# Antibody variants against RNA polymerase subunit Rpo4

The target is DNA-directed RNA polymerase subunit Rpo4 from unclassified Theionarchaea.

Target sequence: MVGKRIRKREPLTLSEVKEILSSRRDIGELLYEQGIALDHARKFARLNLEDAQNLVKELTEAGVREDLACKLADIFPQSVQEIHMLFSKERFTADPKELEKIMAIIEKYGES

Starting antibody Fv: VH: EVQLVQSGAEVKKPGESLKISCKGSGYSFSFFIIAWVRQMPGKGLEWMGMIGPLDSETRYSPSFQGQVTISADKSITTAYLQWSSLKASDTAMYYCARRGNGDGPAFAYWGQGTLVTVSS VL: DIVMTQTPLSSPVTLGQPASISCRSSQSLVDSYGDTRLSWLQQRPGQPPRLLIYKASNRFSGVPDRFSGSGAGTDFTLKISRVEAEDVGVYYCMQTIQLPSTFGGGTKVEIK

Predicted structure:
């Protein structure tokens, strides 16, 4: 983090990063690192802003830790196996029924 | 469903203060720039300035720097345009508009306008 | 500041006939991602501005297909293929590549 210490206390999805940095670019020049982050977010964000925010909200209401919910919105997994792999790396435990519920929530956004 | 609703018309005298509002709904207010645009009677559009996302950074057109204050209260999704001392030359229609994201349409959503009349 | 020059100032048009409005910018409106940051707005009498075209050629949602935008670099055109009574108003081009954002002087479209 460079410049002002505007440290967000909450994680952001790539869709949110894209919006913020696109707007920041319009106000002034981006820092080099911000330009790299915007390029990445433009390439890899899967959902529009509203869908990404709604998905994170539904996932957190279902008990997913917010940082993992943001990662799920970014990765946009196609299977329970992908969710399980993410959770194992992040040391977050969910039983098979919870994993199926999470996948069902994600699938609602699959036609963006 | 995106809406920008502005406060009602104002009739003021020179030297009085004024704060007009623009309430956004139907979207994540904090993620979008709100700009203010002046239209003097019978004239074109003039970009006055804007307030940026999340950190409420403001930018002004040089013609308006020091003449107005742009602010926002994100808890009630409202942006403001404020004068400390109105002049007769401030008589105009004032619009707020939402700037779109970098990939999307810019200035797709406009408020209905607030007519400000300043006369002795 | 980027100067936006519109011609003509007034365009009286026979109902059902085409109209063409030109806009010229004092410098390129192409951003670092290759997007052309030029919009066309319509202002009907007594109404706020309404977005018609963004990024030089993209029709905004709900805008009739008789409106089209074209151009690149510094020269842009808005065309109305068959003018209808509801098209009466003032049309503005607007750049959003550089602060302050600037508008053209407007073109009044009216029925002969």
């Amino acid at each position: 983090m460079v410049g002002k210490r505007i440290r967000k206390r909450e994680p952001l999805t790539l869709s949110e990063v894209k919006e913020i940095l696109s707007s920041r670019r319009d106000i002034g020049e981006l820092l080099y690192e911000q330009g790299i982050a915007l390029d990445h977010a433009r390439k890899f964000a899967r959902l529009n802003l509203e869908d990404a925010q709604n998905l994170v909200k539904e996932l957190t209401e279902a008990g997913v830790r917010e940082d993992l919910a943001c990662k799920l919105a970014d990765i946009f997994p196609q299977s329970v196996q992908e969710i399980h792999m993410l959770f194992s790396k992040e040391r977050f435990t969910a039983d098979p029924k919870e994993l199926e519920k999470i996948m069902a929530i994600i699938e609602k956004y699959g036609e963006s | 469903e995106v809406q920008l609703v502005q406060s009602g018309a104002e009739v003021k005298k020179p030297g009085e203060s004024l704060k007009i509002s623009c309430k956004g709904s139907g979207y994540s207010f904090s993620f979008f720039i709100i700009a203010w645009v002046r239209q003097m009677p019978g004239k074109g559009l003039e970009w006055m300035g804007m307030i940026g996302p999340l950190d409420s950074e403001t930018r002004y057109s040089p013609s308006f720097q020091g003449q107005v204050t742009i602010s926002a209260d994100k808890s009630i999704t409202t942006a403001y345009l404020q004068w400390s001392s109105l002049k007769a030359s401030d008589t105009a229609m004032y619009y707020c508009a939402r700037r779109g994201n970098g990939d999307g349409p810019a200035f797709a959503y406009w408020g209905q306008g607030t007519l400000v009349t300043v006369s002795s | 500041d980027i100067v936006m020059t519109q011609t003509p100032l007034s365009s009286p048009v026979t109902l059902g006939q085409p109209a063409s409005i030109s806009c010229r910018s004092s410098q390129s409106l192409v951003d670092s991602y290759g997007d052309t940051r030029l919009s066309w707005l319509q202002q009907r009498p007594g109404q706020p501005p309404r977005l018609l075209i963004y990024k030089a050629s993209n029709r905004f949602s709900g805008v009739p297909d008789r409106f089209s935008g074209s151009g690149a670099g510094t020269d842009f055109t808005l065309k109305i293929s068959r003018v209808e009574a509801e098209d009466v108003g003032v049309y503005y081009c607007m750049q959003t590549i550089q602060l302050p954002s600037t508008f053209g002087g407007g073109t009044k479209v009216e029925i002969k």

The structures here are models, so every effect on binding is a prediction rather than a measurement.

## Step 1: H:52

The change is G to F at position H:52 (H: and L: mark the antibody's heavy and light chains, target residues have no prefix, and each chain is numbered sequentially). This CDR-H2 glycine only grazes I27.

Predicted binding is greatly improved, and the variant becomes the current lead. The ring lies against S23, R24 and I27, probably filling space that glycine leaves empty. S23 also trades its contact with H:P53 for a backbone hydrogen bond with H:F31.

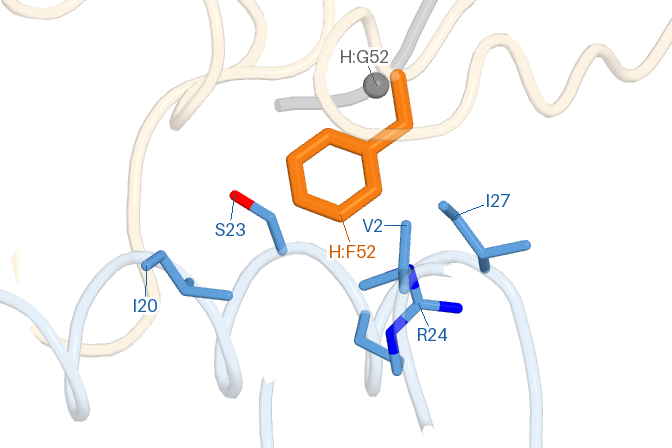
G to F at position H:52, with the old residue in gray, the new in orange, and target residues including S23, R24 and I27 in blue. Each close-up shows one of several predicted models, with close polar atoms joined by dashes; the text goes by what most predictions agree on, which may be fewer bonds.

## Step 2: H:33 and H:54

This step pairs I to A at position H:33 with L to K at position H:54. The CDR-H1 isoleucine touches S23 and I27; the CDR-H2 leucine touches V2 and I20.

Computed binding goes down, so neither is kept. H:A33 makes no lasting contact, while H:K54 stays on I20 and forms a salt bridge with E10. H:E57 and H:R59 leave I27, suggesting that lost packing outweighs the new charge pair.

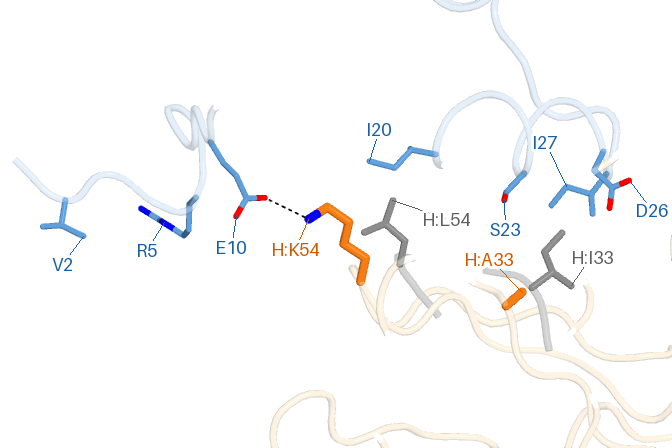
I to A at position H:33 and L to K at position H:54, with E10, I20, S23 and I27.

## Step 3: H:57 and H:101

E to R at position H:57 comes with N to V at position H:101. The CDR-H2 glutamate pairs with R24 and touches I27; the CDR-H3 asparagine hydrogen-bonds to E19.

Predicted binding is essentially unchanged, and the current lead stays. H:R57 keeps only I27, and H:V101 rests against S22, S23 and D26. New packing may offset the lost polar interactions.

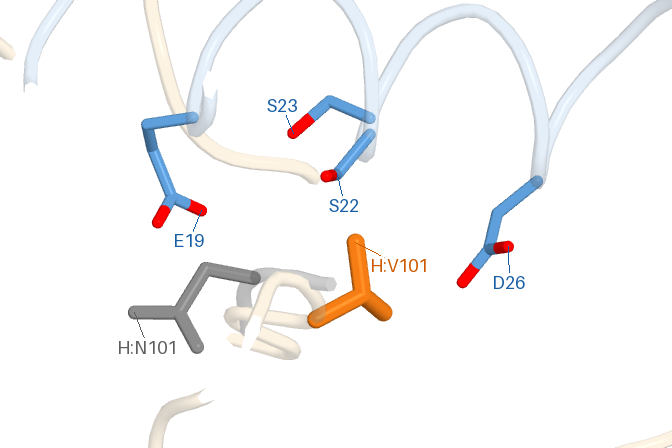
N to V at position H:101, with E19, S22, S23 and D26.

## Step 4: H:102 and H:103

CDR-H3 takes G to H at position H:102 and D to R at position H:103. The glycine brushes S22 and R25, while the aspartate forms salt bridges with K18 and R42.

The pair is computed to be strongly unfavorable and is dropped. H:H102 touches S22, but H:R103 brings positive charge close to R42, and L:D31 loses its bridge to R25. Charge reversal is a likely cause, though the histidine may contribute.

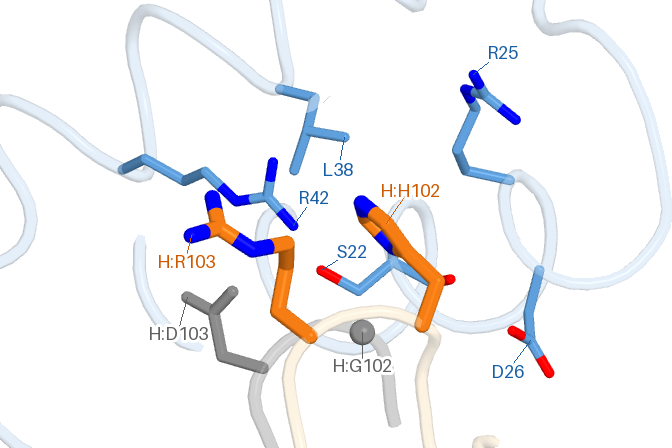
G to H at position H:102 and D to R at position H:103, with S22, R25 and R42, the old binder overlaid on the new pose.

## Step 5: H:32 and H:57

Here F to K at position H:32 accompanies E to W at position H:57. The CDR-H1 phenylalanine sits against E19 and L49; the glutamate contacts R24 and I27.

Computed binding holds roughly level, and neither is adopted. H:K32 forms a salt bridge with E19, and H:W57 covers R24, I27 and E29. Since H:F52 loses R24 and I27, the tryptophan may simply take over existing packing.

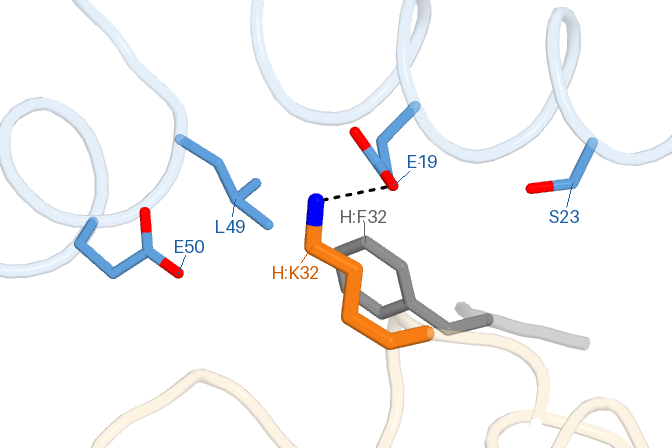
F to K at position H:32, with E19 and L49.

## Step 6: H:31 and H:103

The changes are F to Y at position H:31 and D to Q at position H:103. The CDR-H1 ring touches E16 and I20; the aspartate pairs with K18 and R42.

Predicted binding is improved, and both enter the current lead. H:Y31 keeps the ring contacts, reaches L49 and hydrogen-bonds to E16. H:Q103 exchanges the salt bridges for hydrogen bonds to S22 and R42, and H:N101 gains bonds to S23 and the E19 backbone. This polar network probably helps, but neither change can be credited alone.

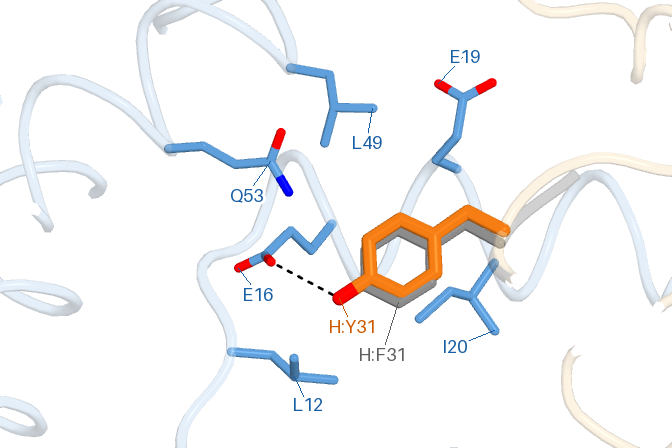
F to Y at position H:31, with E16, I20 and L49.

## Step 7: H:59 and L:37

R to S at position H:59 is combined with R to P at position L:37. The CDR-H2 arginine leans on I27; the CDR-L1 arginine bridges to D26 while sitting near the like-charged R25.

Predicted binding is reduced, so both arginines stay. Neither replacement holds a target contact. Losing the D26 bridge and the arginine's packing on I27 plausibly costs more than relieving repulsion gains, and proline may also strain the loop.

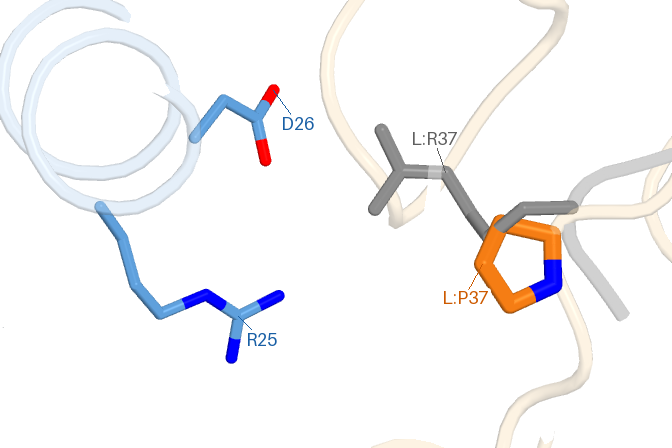
R to P at position L:37, with R25 and D26.

## Step 8: H:52 and H:99

This variant carries F to W at position H:52 and R to Y at position H:99. The phenylalanine now contacts I20, S23, R24 and I27; the CDR-H3 arginine pairs with D26.

Computed binding falls sharply, and the current lead stands. H:W52 loses I27, and H:Y99 touches D26 and I27 without a salt bridge. A poorly fitting indole, the missing charge, or both could be responsible.

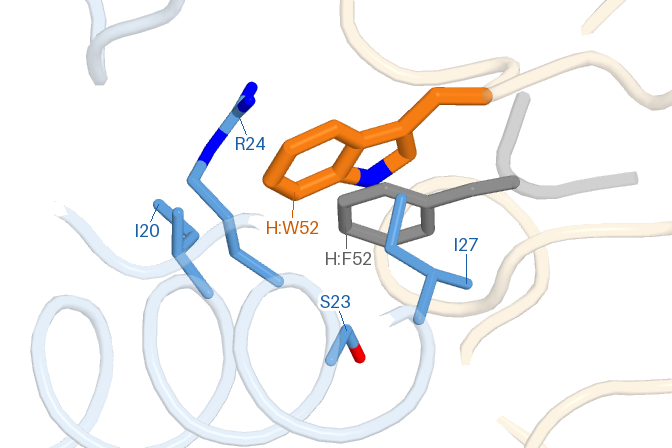
F to W at position H:52, with I20, S23, R24 and I27.

## Step 9: H:31 and L:33

The changes are Y to R at position H:31 and Y to Q at position L:33. H:Y31 hydrogen-bonds to E16 and covers I20 and L49. In CDR-L1, L:Y33 hydrogen-bonds to D39 and lies against R25, L38 and R42.

Predicted binding is greatly reduced, and both tyrosines are retained. The variant cannot be placed reliably on the target, so its contacts offer no explanation. Removing both rings may cost too much anchoring.

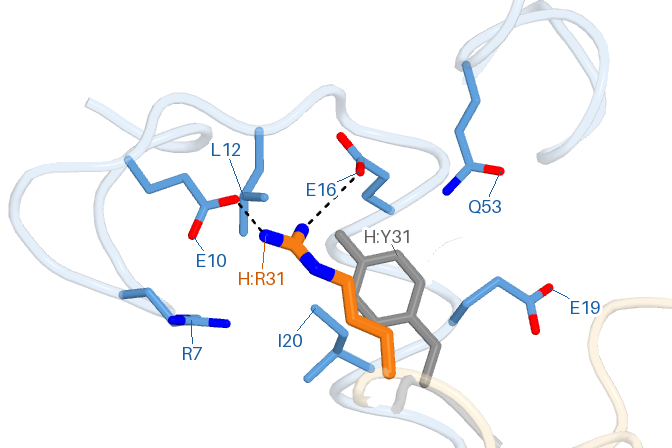
Y to R at position H:31, with E16, E19 and I20.

## Step 10: H:102 and H:104

CDR-H3 receives G to S at position H:102 and G to I at position H:104. The first glycine skims D26; the second has no stable target contact.

Computed binding goes up, and the current lead takes both. H:S102 hydrogen-bonds to E19 through backbone and side chain, as H:N101 gives up its bonds there. H:R99 gains S22, and L:S32 bonds to R25. H:I104 makes no lasting contact, though replacing glycines may steady the loop; the individual contributions are unresolved.

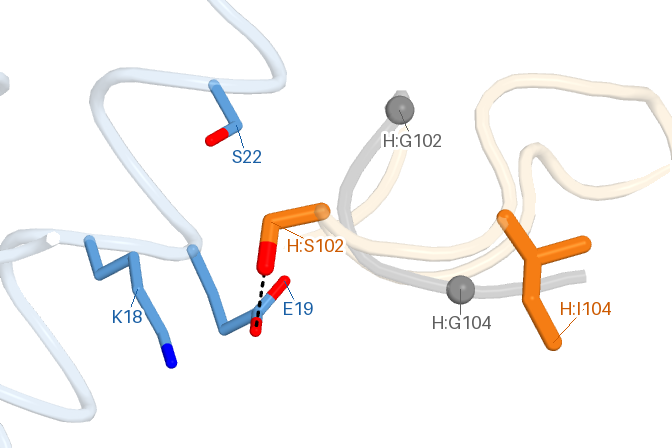
G to S at position H:102 and G to I at position H:104, with K18, E19 and S22.

## Step 11: H:31 and H:101

Y to I at position H:31 is paired with N to R at position H:101. The tyrosine engages E16, I20, S23 and L49; the asparagine now only brushes E19.

The combination is computed to be unfavorable and is set aside. H:I31 loses E16, and H:R101 rests on E19 while H:S102 loses its side-chain bond there. Either missing hydrogen bond could contribute.

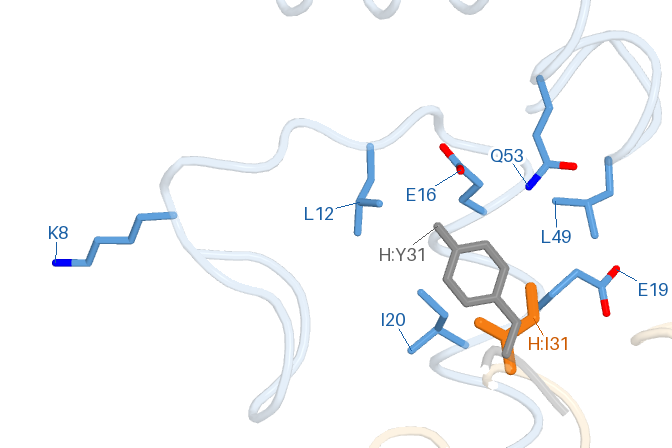
Y to I at position H:31, with E16, I20 and L49.

## Step 12: H:54

The single change is L to Q at position H:54, where leucine touches I20.

Predicted binding is about the same, and leucine stays. Glutamine preserves the I20 contact and adds a hydrogen bond to R24, which may only repay the cost of taking polar groups out of water.

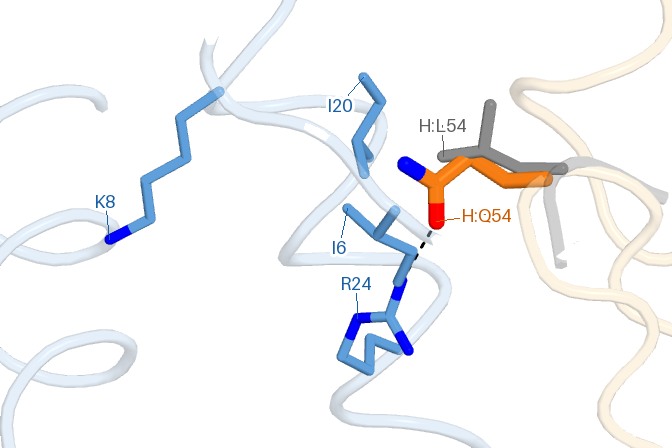
L to Q at position H:54, with I20 and R24.

## Step 13: L:31

D to E at position L:31 lengthens a CDR-L1 side chain that forms a salt bridge with R25.

Computed binding hardly moves, so the current lead keeps aspartate. Glutamate makes the same bridge, suggesting that either length can deliver the charge.

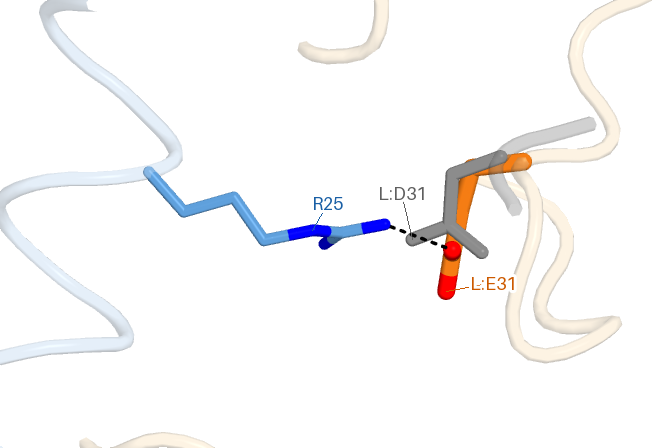
D to E at position L:31, with R25.

## Step 14: H:31 and H:33

CDR-H1 takes Y to I at position H:31 and I to F at position H:33. The tyrosine hydrogen-bonds to E16 and, by a backbone bond, S23; the isoleucine sits against S23 and I27.

Predicted binding drops steeply, and neither is kept. H:I31 loses those hydrogen bonds. H:F33 still touches S23 and I27, but H:F52 loses both and H:L54 leaves I20, as though the added ring crowds CDR-H2.

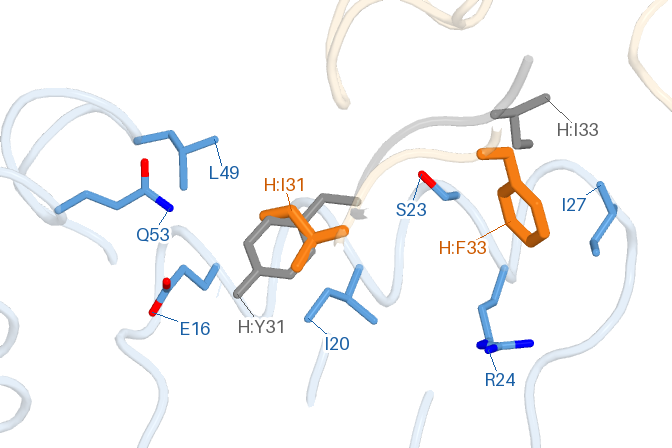
Y to I at position H:31 and I to F at position H:33, with E16, I20, S23 and I27.

## Step 15: H:59 and L:32

R to K at position H:59 comes with S to D at position L:32. The arginine touches I27; the CDR-L1 serine hydrogen-bonds to R25.

The pair is computed to be roughly neutral and is not carried forward. H:K59 stays on I27 and bonds to its backbone, while L:D32 finds no steady partner despite its complementary charge. A small gain and loss may cancel.

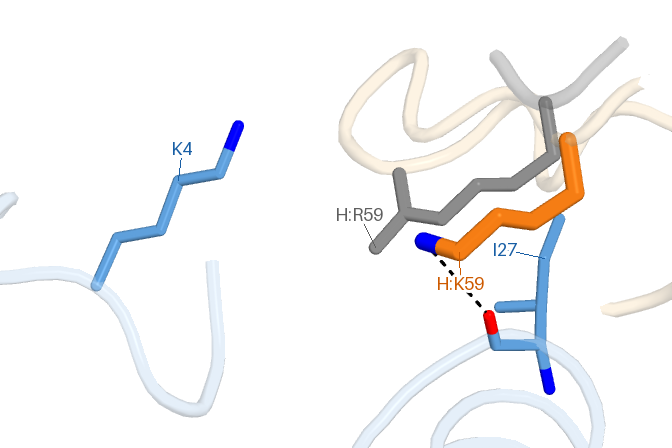
R to K at position H:59, with K4 and I27.

## Step 16: H:33

I to F at position H:33 now appears alone, replacing the isoleucine against S23 and I27.

Predicted binding is greatly reduced, so isoleucine stays. The ring reaches the same residues, but H:F52 again loses I27. This change suffices for a large penalty, probably because the rings compete for space, and could explain much of step 14.

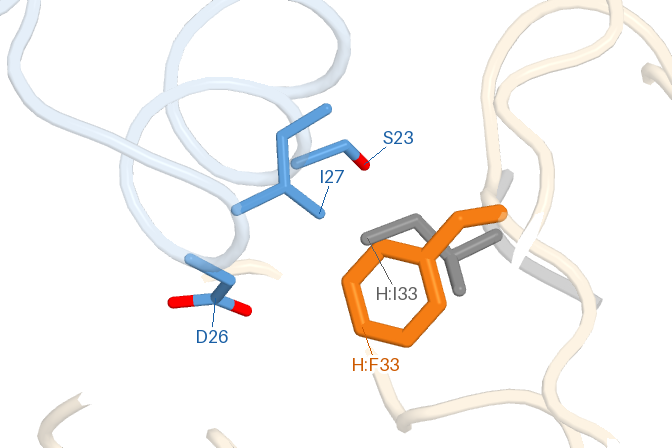
I to F at position H:33, with S23, D26 and I27.

## Step 17: H:33 and H:50

I to M at position H:33 accompanies M to V at position H:50 in CDR-H2. Both original residues touch I27, and the isoleucine also meets S23.

Computed binding goes down, leaving the current lead in place. Both replacements reach I27, but H:M33 trades S23 for D26, and H:R99 loses S22. Shape appears to matter beyond hydrophobicity, although the two changes are not separated.

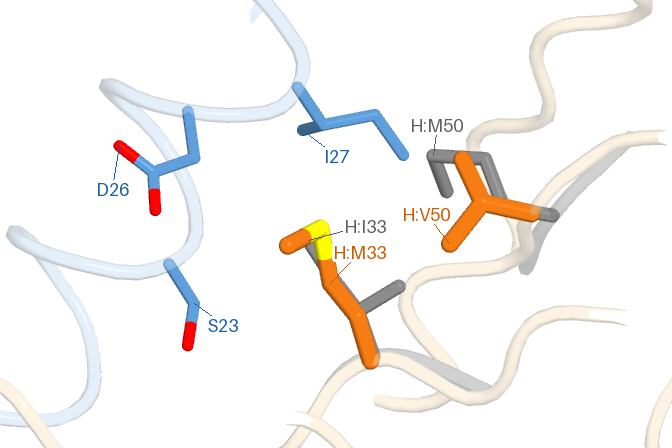
I to M at position H:33 and M to V at position H:50, with S23, D26 and I27.

## The resulting design

The best design is the step 10 variant, carrying H:Y31, H:F52, H:S102, H:Q103 and H:I104. Its predicted binding is greatly improved over the start, and its interface is modeled with confidence.

Sequence: VH: EVQLVQSGAEVKKPGESLKISCKGSGYSFSYFIIAWVRQMPGKGLEWMGMIFPLDSETRYSPSFQGQVTISADKSITTAYLQWSSLKASDTAMYYCARRGNSQIPAFAYWGQGTLVTVSS VL: DIVMTQTPLSSPVTLGQPASISCRSSQSLVDSYGDTRLSWLQQRPGQPPRLLIYKASNRFSGVPDRFSGSGAGTDFTLKISRVEAEDVGVYYCMQTIQLPSTFGGGTKVEIK

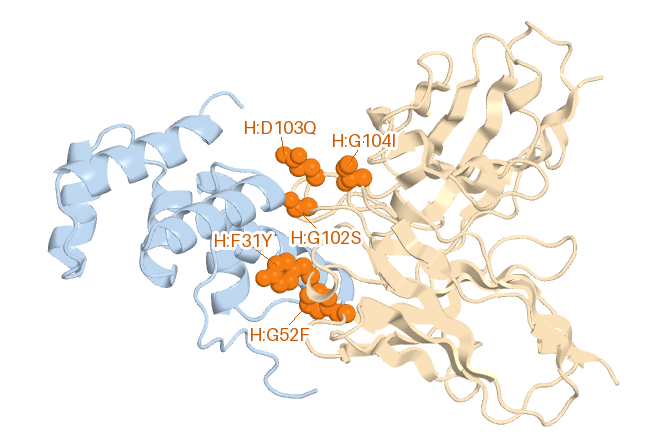
The whole complex, with the target pale blue, the binder pale orange, and side chains that differ from the start as orange spheres.

## What Rpo4 wants from a binder

The predictions favor closely fitted packing along the helical surface formed by I20, S23, R24 and I27. Phenylalanine at H:52 has the clearest support, alongside isoleucine at H:33 and methionine at H:50.

Around that core, they favor matched polar groups: tyrosines at H:31 and L:33 that pack while bonding to E16 and D39, arginines at H:99 and L:37 for D26, an acid at L:31 for R25, and serine at H:102 for E19. Most of this evidence comes from paired changes. H:54 accepts glutamine, and H:57 appears tolerant, but extra contacts there bring no clear predicted gain.

The models argue most directly against phenylalanine at H:33. With less certainty about individual causes, they also disfavor alanine there, positive charge at H:103 beside R42, and removing the tyrosines or the arginines that pair with D26.